# Refining a minibinder against a tetratricopeptide repeat-containing protein

Target, a tetratricopeptide repeat-containing protein from Desulfovibrio sp. X2: MEPAAETANDTGEMTMCACKTLGGLIRAGMDSFNAGDGDAALEQLNDALALSGRIGSQVHQAKIRCNLALVLSHAGNISAAVRHYRTAISLVEGRLGADHPLLDRMRRSVGTFLTDAA

Starting binder, 91 residues: MSTEKFSAIVEKILDELLKAVEESKKTGDKEKARKKVDNALSNLDKLFNSTDDEDNKLYVTVYVFVFLIEFKKNGFSAALLKALMRFTAKL

The site is largely helical. Binder helix 3 lies across hydrophobic target residues, including L70, Y85, L102 and M106, bordered by the target's charged K63, R95, R105 and D116. Binder helix 4 reaches target M30 and F33.

All structures and binding outcomes here are computed predictions, not measurements. Each variant is made from the best design so far, the incumbent, and compared with it. Mutated positions always belong to the binder.

## Helix 4 and the middle of the site

The first variant changes T to R at position 88, where threonine only grazes target K63 and N67. The predicted effect is neutral, so the starting design stays. R88 hydrogen-bonds to target N67, perhaps gaining too little to pay for ordering a long side chain.

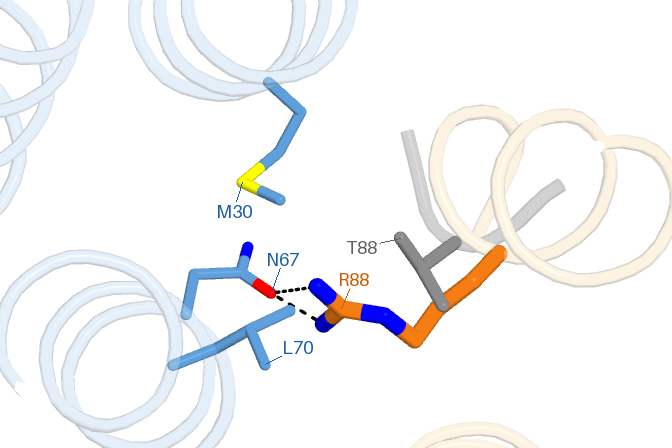
T to R at position 88 near target M30, N67 and L70, with the old side chain gray, the new one orange and target residues blue. Dashes in these pictures mark polar contacts in a single prediction; the text counts only contacts that most of the models share.

Next, F to V at position 65 accompanies K to L at position 72. F65 rests against target C66, L70 and Y85, while K72 forms a salt bridge with target D116. The variant is far inferior by the score. No reliable pose emerges, so the contacts cannot apportion blame.

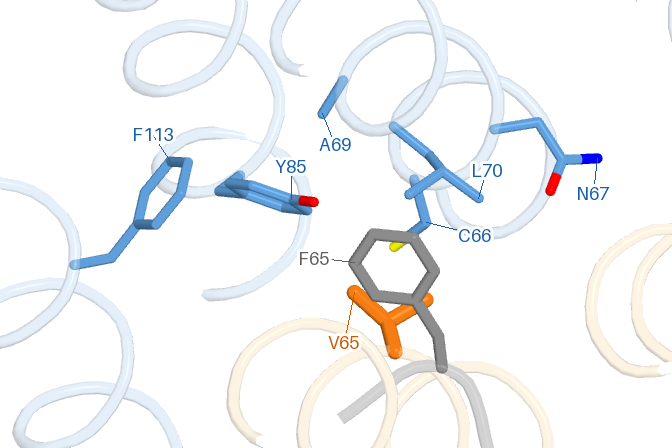
F to V at position 65 near target C66, L70 and Y85.

Made alone, K to L at position 72 replaces the partner of target D116. The predicted effect is negative. Leucine meets target L70 and S73, and the pose shifts, with helix 1 gaining contacts to target L102 and R105 as helix 3 loses some. The salt bridge probably helps position the binder.

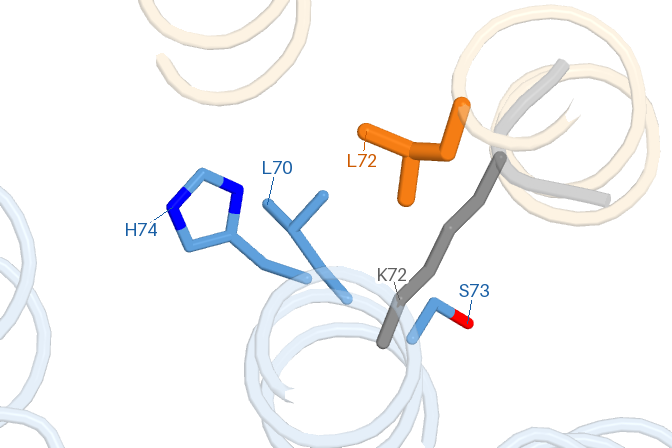
K to L at position 72 near target L70, S73 and H74, with the old binder laid onto the new pose.

## Around target L102 and R105

One variant combines Y to F at position 59 with E to D at position 70. Y59 touches target H100 and L102, and E70 pairs with target R105. The score is essentially unchanged, and neither mutation is kept. F59 retains its neighbors, suggesting a dispensable hydroxyl, while the shorter D70 trades the salt bridge for a hydrogen bond to target S109.

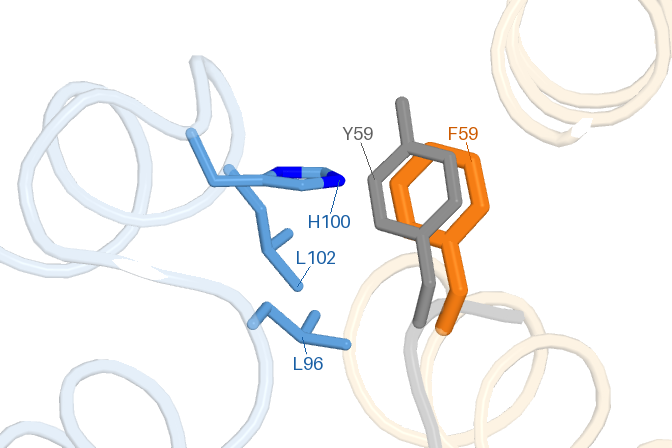
Y to F at position 59 near target L96, H100 and L102.

Another pairs Y to Q at position 63 with F to V at position 65. Y63 contacts target L102 and R105, and F65 covers target C66, L70 and Y85. This variant is superior by the score and becomes the incumbent. Q63 still touches target L102 and hydrogen-bonds to target R105, while V65 keeps target C66 and L70. Neither mutation can be credited alone. Since V65 deepens the loss when combined with L72, its effect seems to depend on context.

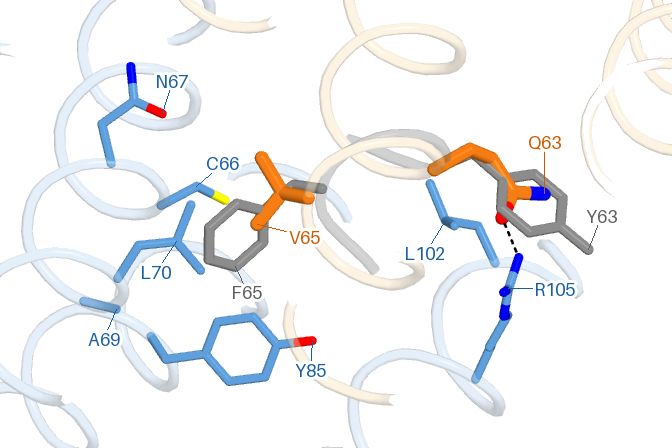
Y to Q at position 63 and F to V at position 65 near target C66, L70, L102 and R105.

## Around target N67 and Y85

The new incumbent receives T to R at position 88, where threonine brushes target M30 and N67. The predicted effect is strongly negative. Arginine again bonds to target N67, while binder K72 loses a hydrogen bond to target S73. These small changes hardly explain so large a drop.

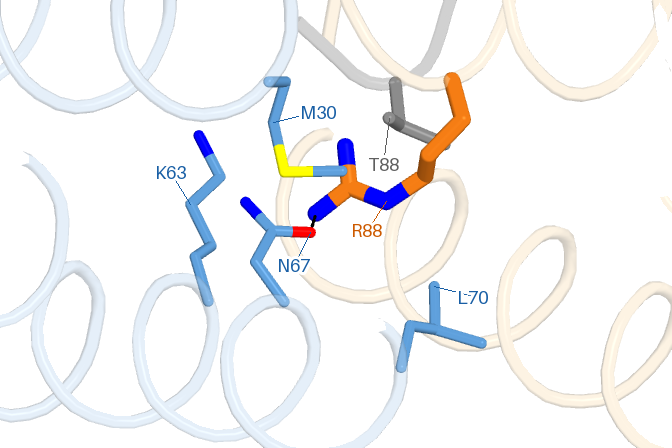
T to R at position 88 near target M30, K63 and N67.

Mutating I to D at position 69 alters a side chain nestled against target Y85, T112 and F113. By the score, the result is far inferior. The binder has no dependable placement, probably because burying a carboxylate among aromatic rings strips it of water without compensation.

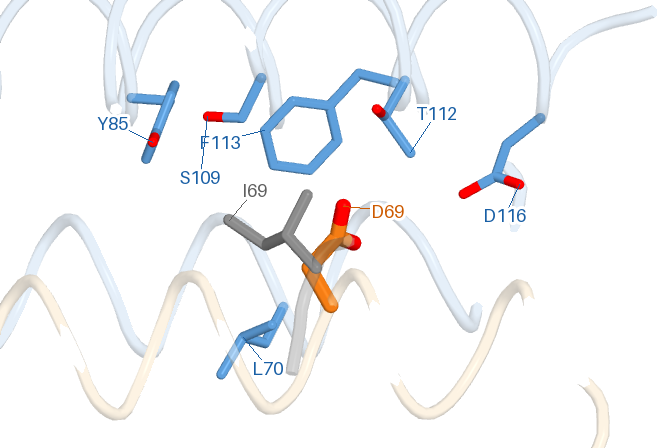
I to D at position 69 near target Y85, T112 and F113, with the variant laid onto the earlier pose.

## The target L96 edge and outlying positions

The next mutation is I for the ring that lies against target H100 and L102: Y to I at position 59. The predicted effect is positive, and I59 is carried forward. It touches target L96, as does binder T3, which also gains hydrogen bonds to target H100. Removing the ring may let helix 1 approach, outweighing losses such as the bond from binder Q63 to target R105.

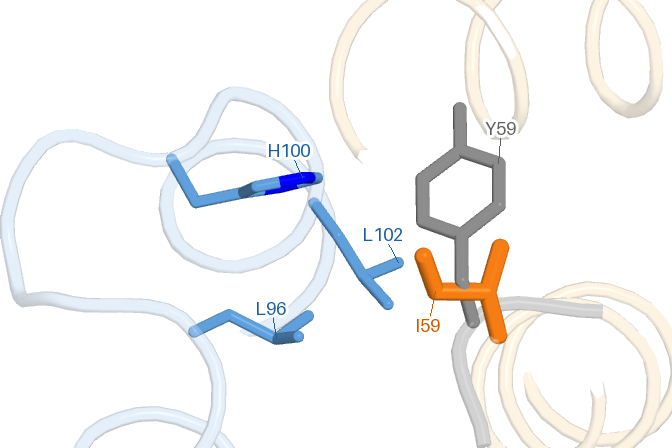
Y to I at position 59 near target L96, H100 and L102.

D to Y at position 55 comes with K to Q at position 82. D55 forms a salt bridge with target R95 and touches target L96, while K82 skims target N34. The pair is inferior by the score. Y55 adds target V59 and hydrogen-bonds to target R95, and Q82 remains peripheral. Losing the charge pair is the likelier cause, though it is not isolated.

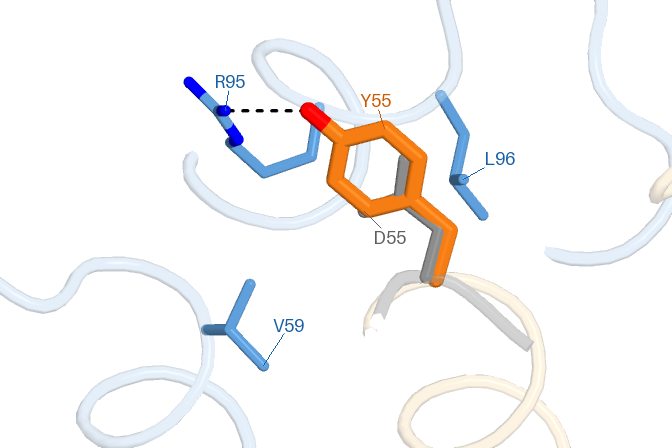
D to Y at position 55 near target V59, R95 and L96.

L to E at position 18 changes a helix 1 residue with no persistent target contact. The score stays about level, and the incumbent stands. Glutamate also finds no partner, consistent with a position outside the interface.

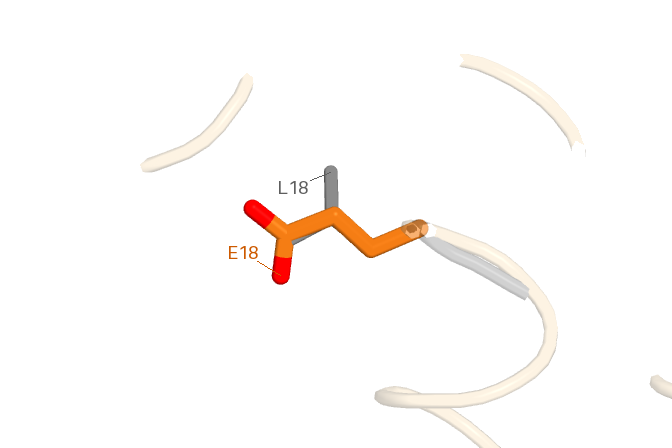
L to E at position 18, with no target residue close enough to draw.

T to R at position 88 is now made where threonine lightly touches only target M30. The predicted effect is negative. The bond to target N67 appears again and binder I69 regains target T112, but binder E54 loses target V59. Across three backgrounds, arginine's hydrogen bond brings no advantage.

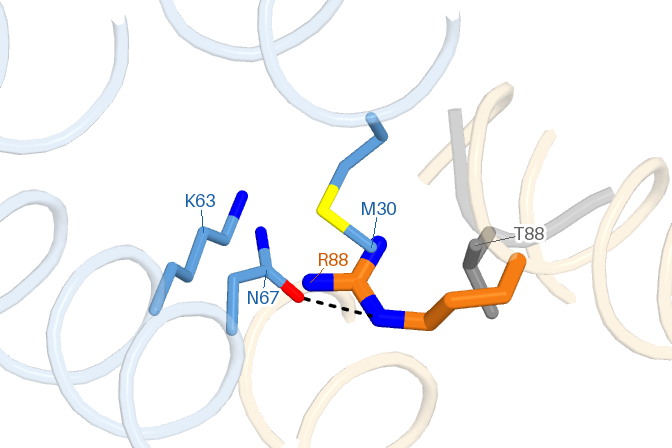
T to R at position 88 beside target M30, K63 and N67.

## The patches at target V59 and F33

L to W at position 58 is combined with K to Y at position 82. L58 sits against target V59, K63 and R95, whereas K82 just reaches target N34. The variant is far inferior by the score. Y82 stays marginal, but W58 spreads onto target A62, L91, V92 and L96, and the binder's terminal residue loses its backbone bond to target K63. The bulky indole may disturb the binder's seating.

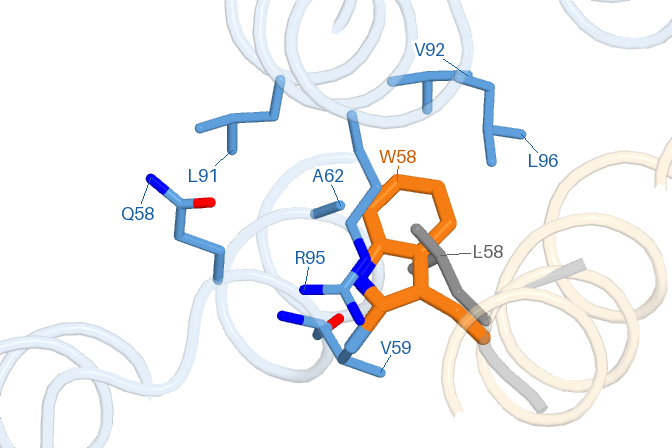
L to W at position 58 near target V59, V92 and R95, with the old binder laid onto the new pose.

A single mutation, L to F at position 58, replaces the same leucine beside target V59, K63 and R95. Its predicted effect is negative. The ring reaches target A62 and V92, but binder T3, E54 and V62 each lose a contact. Aromatic bulk here seems to displace neighboring interactions.

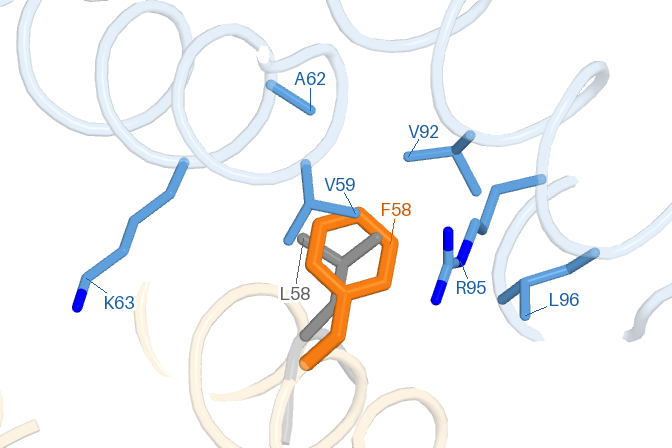
L to F at position 58 near target V59, A62, V92 and R95.

I to Y at position 59 accompanies M to E at position 85. I59 touches target L96, and M85 lies on target F33. The predicted effect is strongly negative. Y59 returns to target H100 and L102, and binder T3 loses its contacts. E85 gains a backbone bond to target N34 but puts a charge against target F33. Both mutations plausibly contribute.

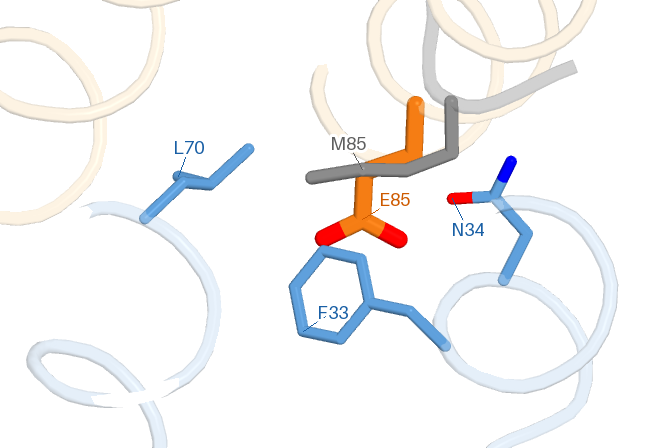
M to E at position 85 near target F33, N34 and L70.

## The target's arginines

D to W at position 55 replaces the aspartate that pairs with target R95 and touches target L96. By the score, this is far inferior. Tryptophan contacts target Q58, V59, V92, R95 and L96 but cannot form a salt bridge. As with tyrosine, broader packing apparently cannot substitute for a small, charged partner.

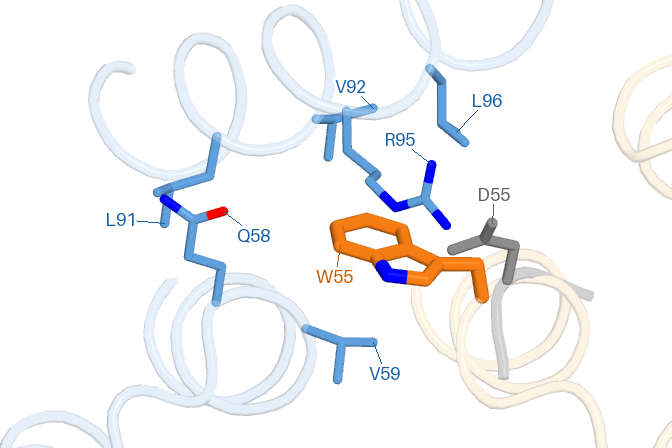
D to W at position 55 near target V59, R95 and L96.

T to D at position 3 joins E to Q at position 70. T3 engages target L96 and H100, while E70 pairs with target R105 and touches target S109. The predicted effect is negative. D3 keeps only the backbone bond to target H100, and Q70 only the contact with target S109. Either loss could be responsible.

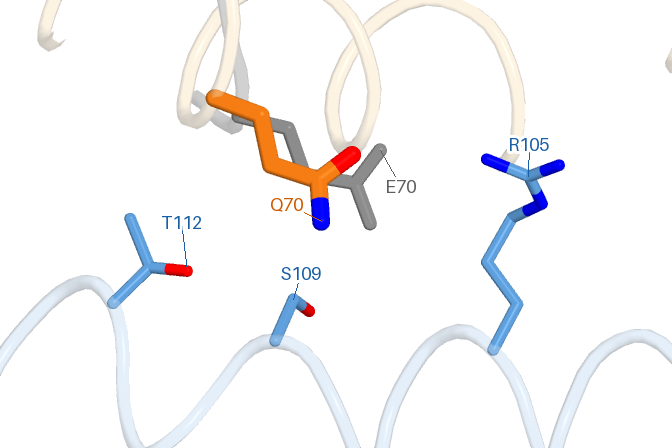
E to Q at position 70 near target R105, S109 and T112.

## Around target K63 and C66

V to S at position 65 changes a residue resting on target C66. The variant proves inferior by the score. Serine scarcely reaches target C66 and N67, and binder E54 and L58 each lose a contact. It is probably too small and polar for this surface.

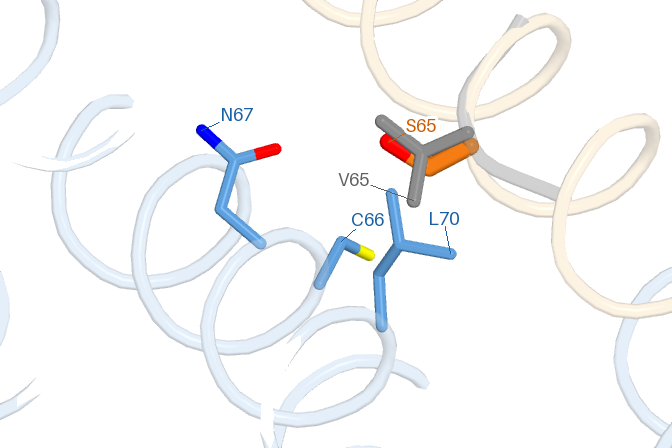
V to S at position 65 near target C66, N67 and L70.

T to I at position 61 alters a neighbor of target K63. The predicted effect is positive, making this variant the incumbent. Isoleucine keeps that contact and may better suit the lysine's hydrocarbon stem. Binder V66 exchanges target Y85 for target R105 and M106, and binder K82 gains a backbone bond to target N34.

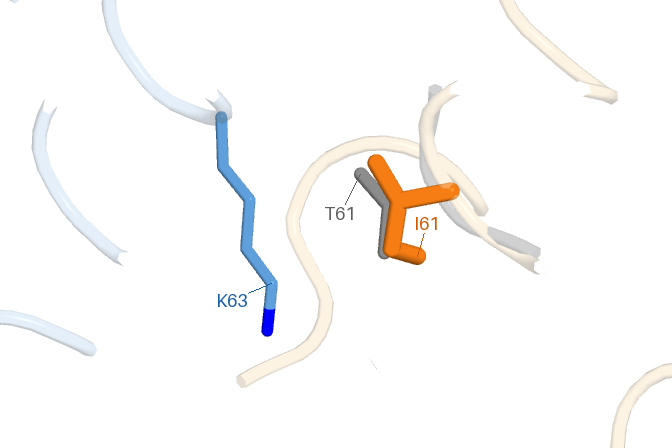
T to I at position 61 beside target K63.

V to M at position 62 lengthens a side chain lodged against target L102 and M106. The result is far inferior by the score. Methionine additionally reaches target A62, C66 and V92, but binder E54, L58 and V65 lose contacts, suggesting that it overfills the space beneath helix 3.

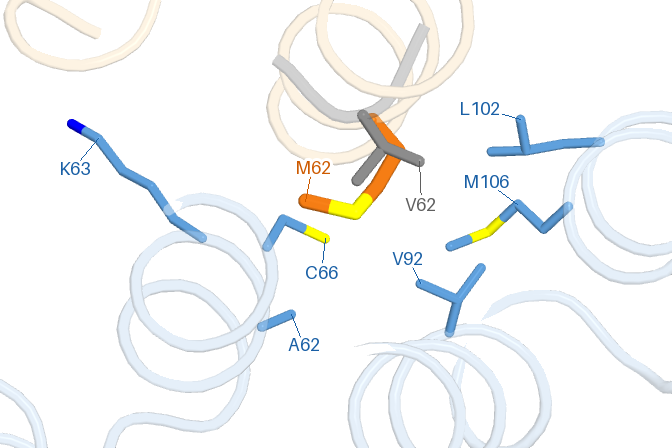
V to M at position 62 near target C66, V92, L102 and M106.

## The whole interface

The best design carries Y to I at position 59, T to I at position 61, Y to Q at position 63 and F to V at position 65. It is far superior to the start by the score, with a confidently predicted interface.

Final binder: MSTEKFSAIVEKILDELLKAVEESKKTGDKEKARKKVDNALSNLDKLFNSTDDEDNKLIVIVQVVVFLIEFKKNGFSAALLKALMRFTAKL

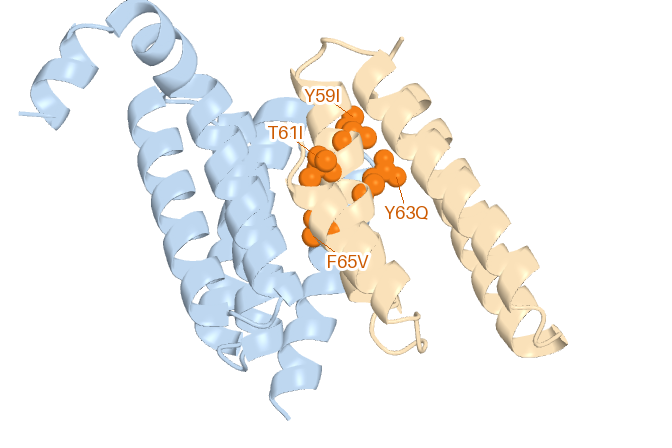
The final complex, with the target pale blue, the binder pale orange and the mutated side chains as orange spheres.

The predictions favor a helix 3 face of moderately sized aliphatic residues: L58 against target V59, I59 against target L96, I61 against target K63, V62 against target L102 and M106, V65 against target C66 and L70, and I69 against target Y85 and F113.

Around this face, they favor complementary charges, especially binder D55 with target R95 and binder K72 with target D116. Binder E70 pairs with target R105, although aspartate appears tolerated there. Binder T3 supplies hydrogen bonds to target H100, and binder M85 offers a nonpolar partner to target F33, though neither is tested alone.

The predictions argue against aromatics at binder positions 55 and 58, methionine at 62, serine at 65, aspartate at 69 and arginine at 88. On this target, a side chain that gains contacts of its own often does so at its neighbors' expense.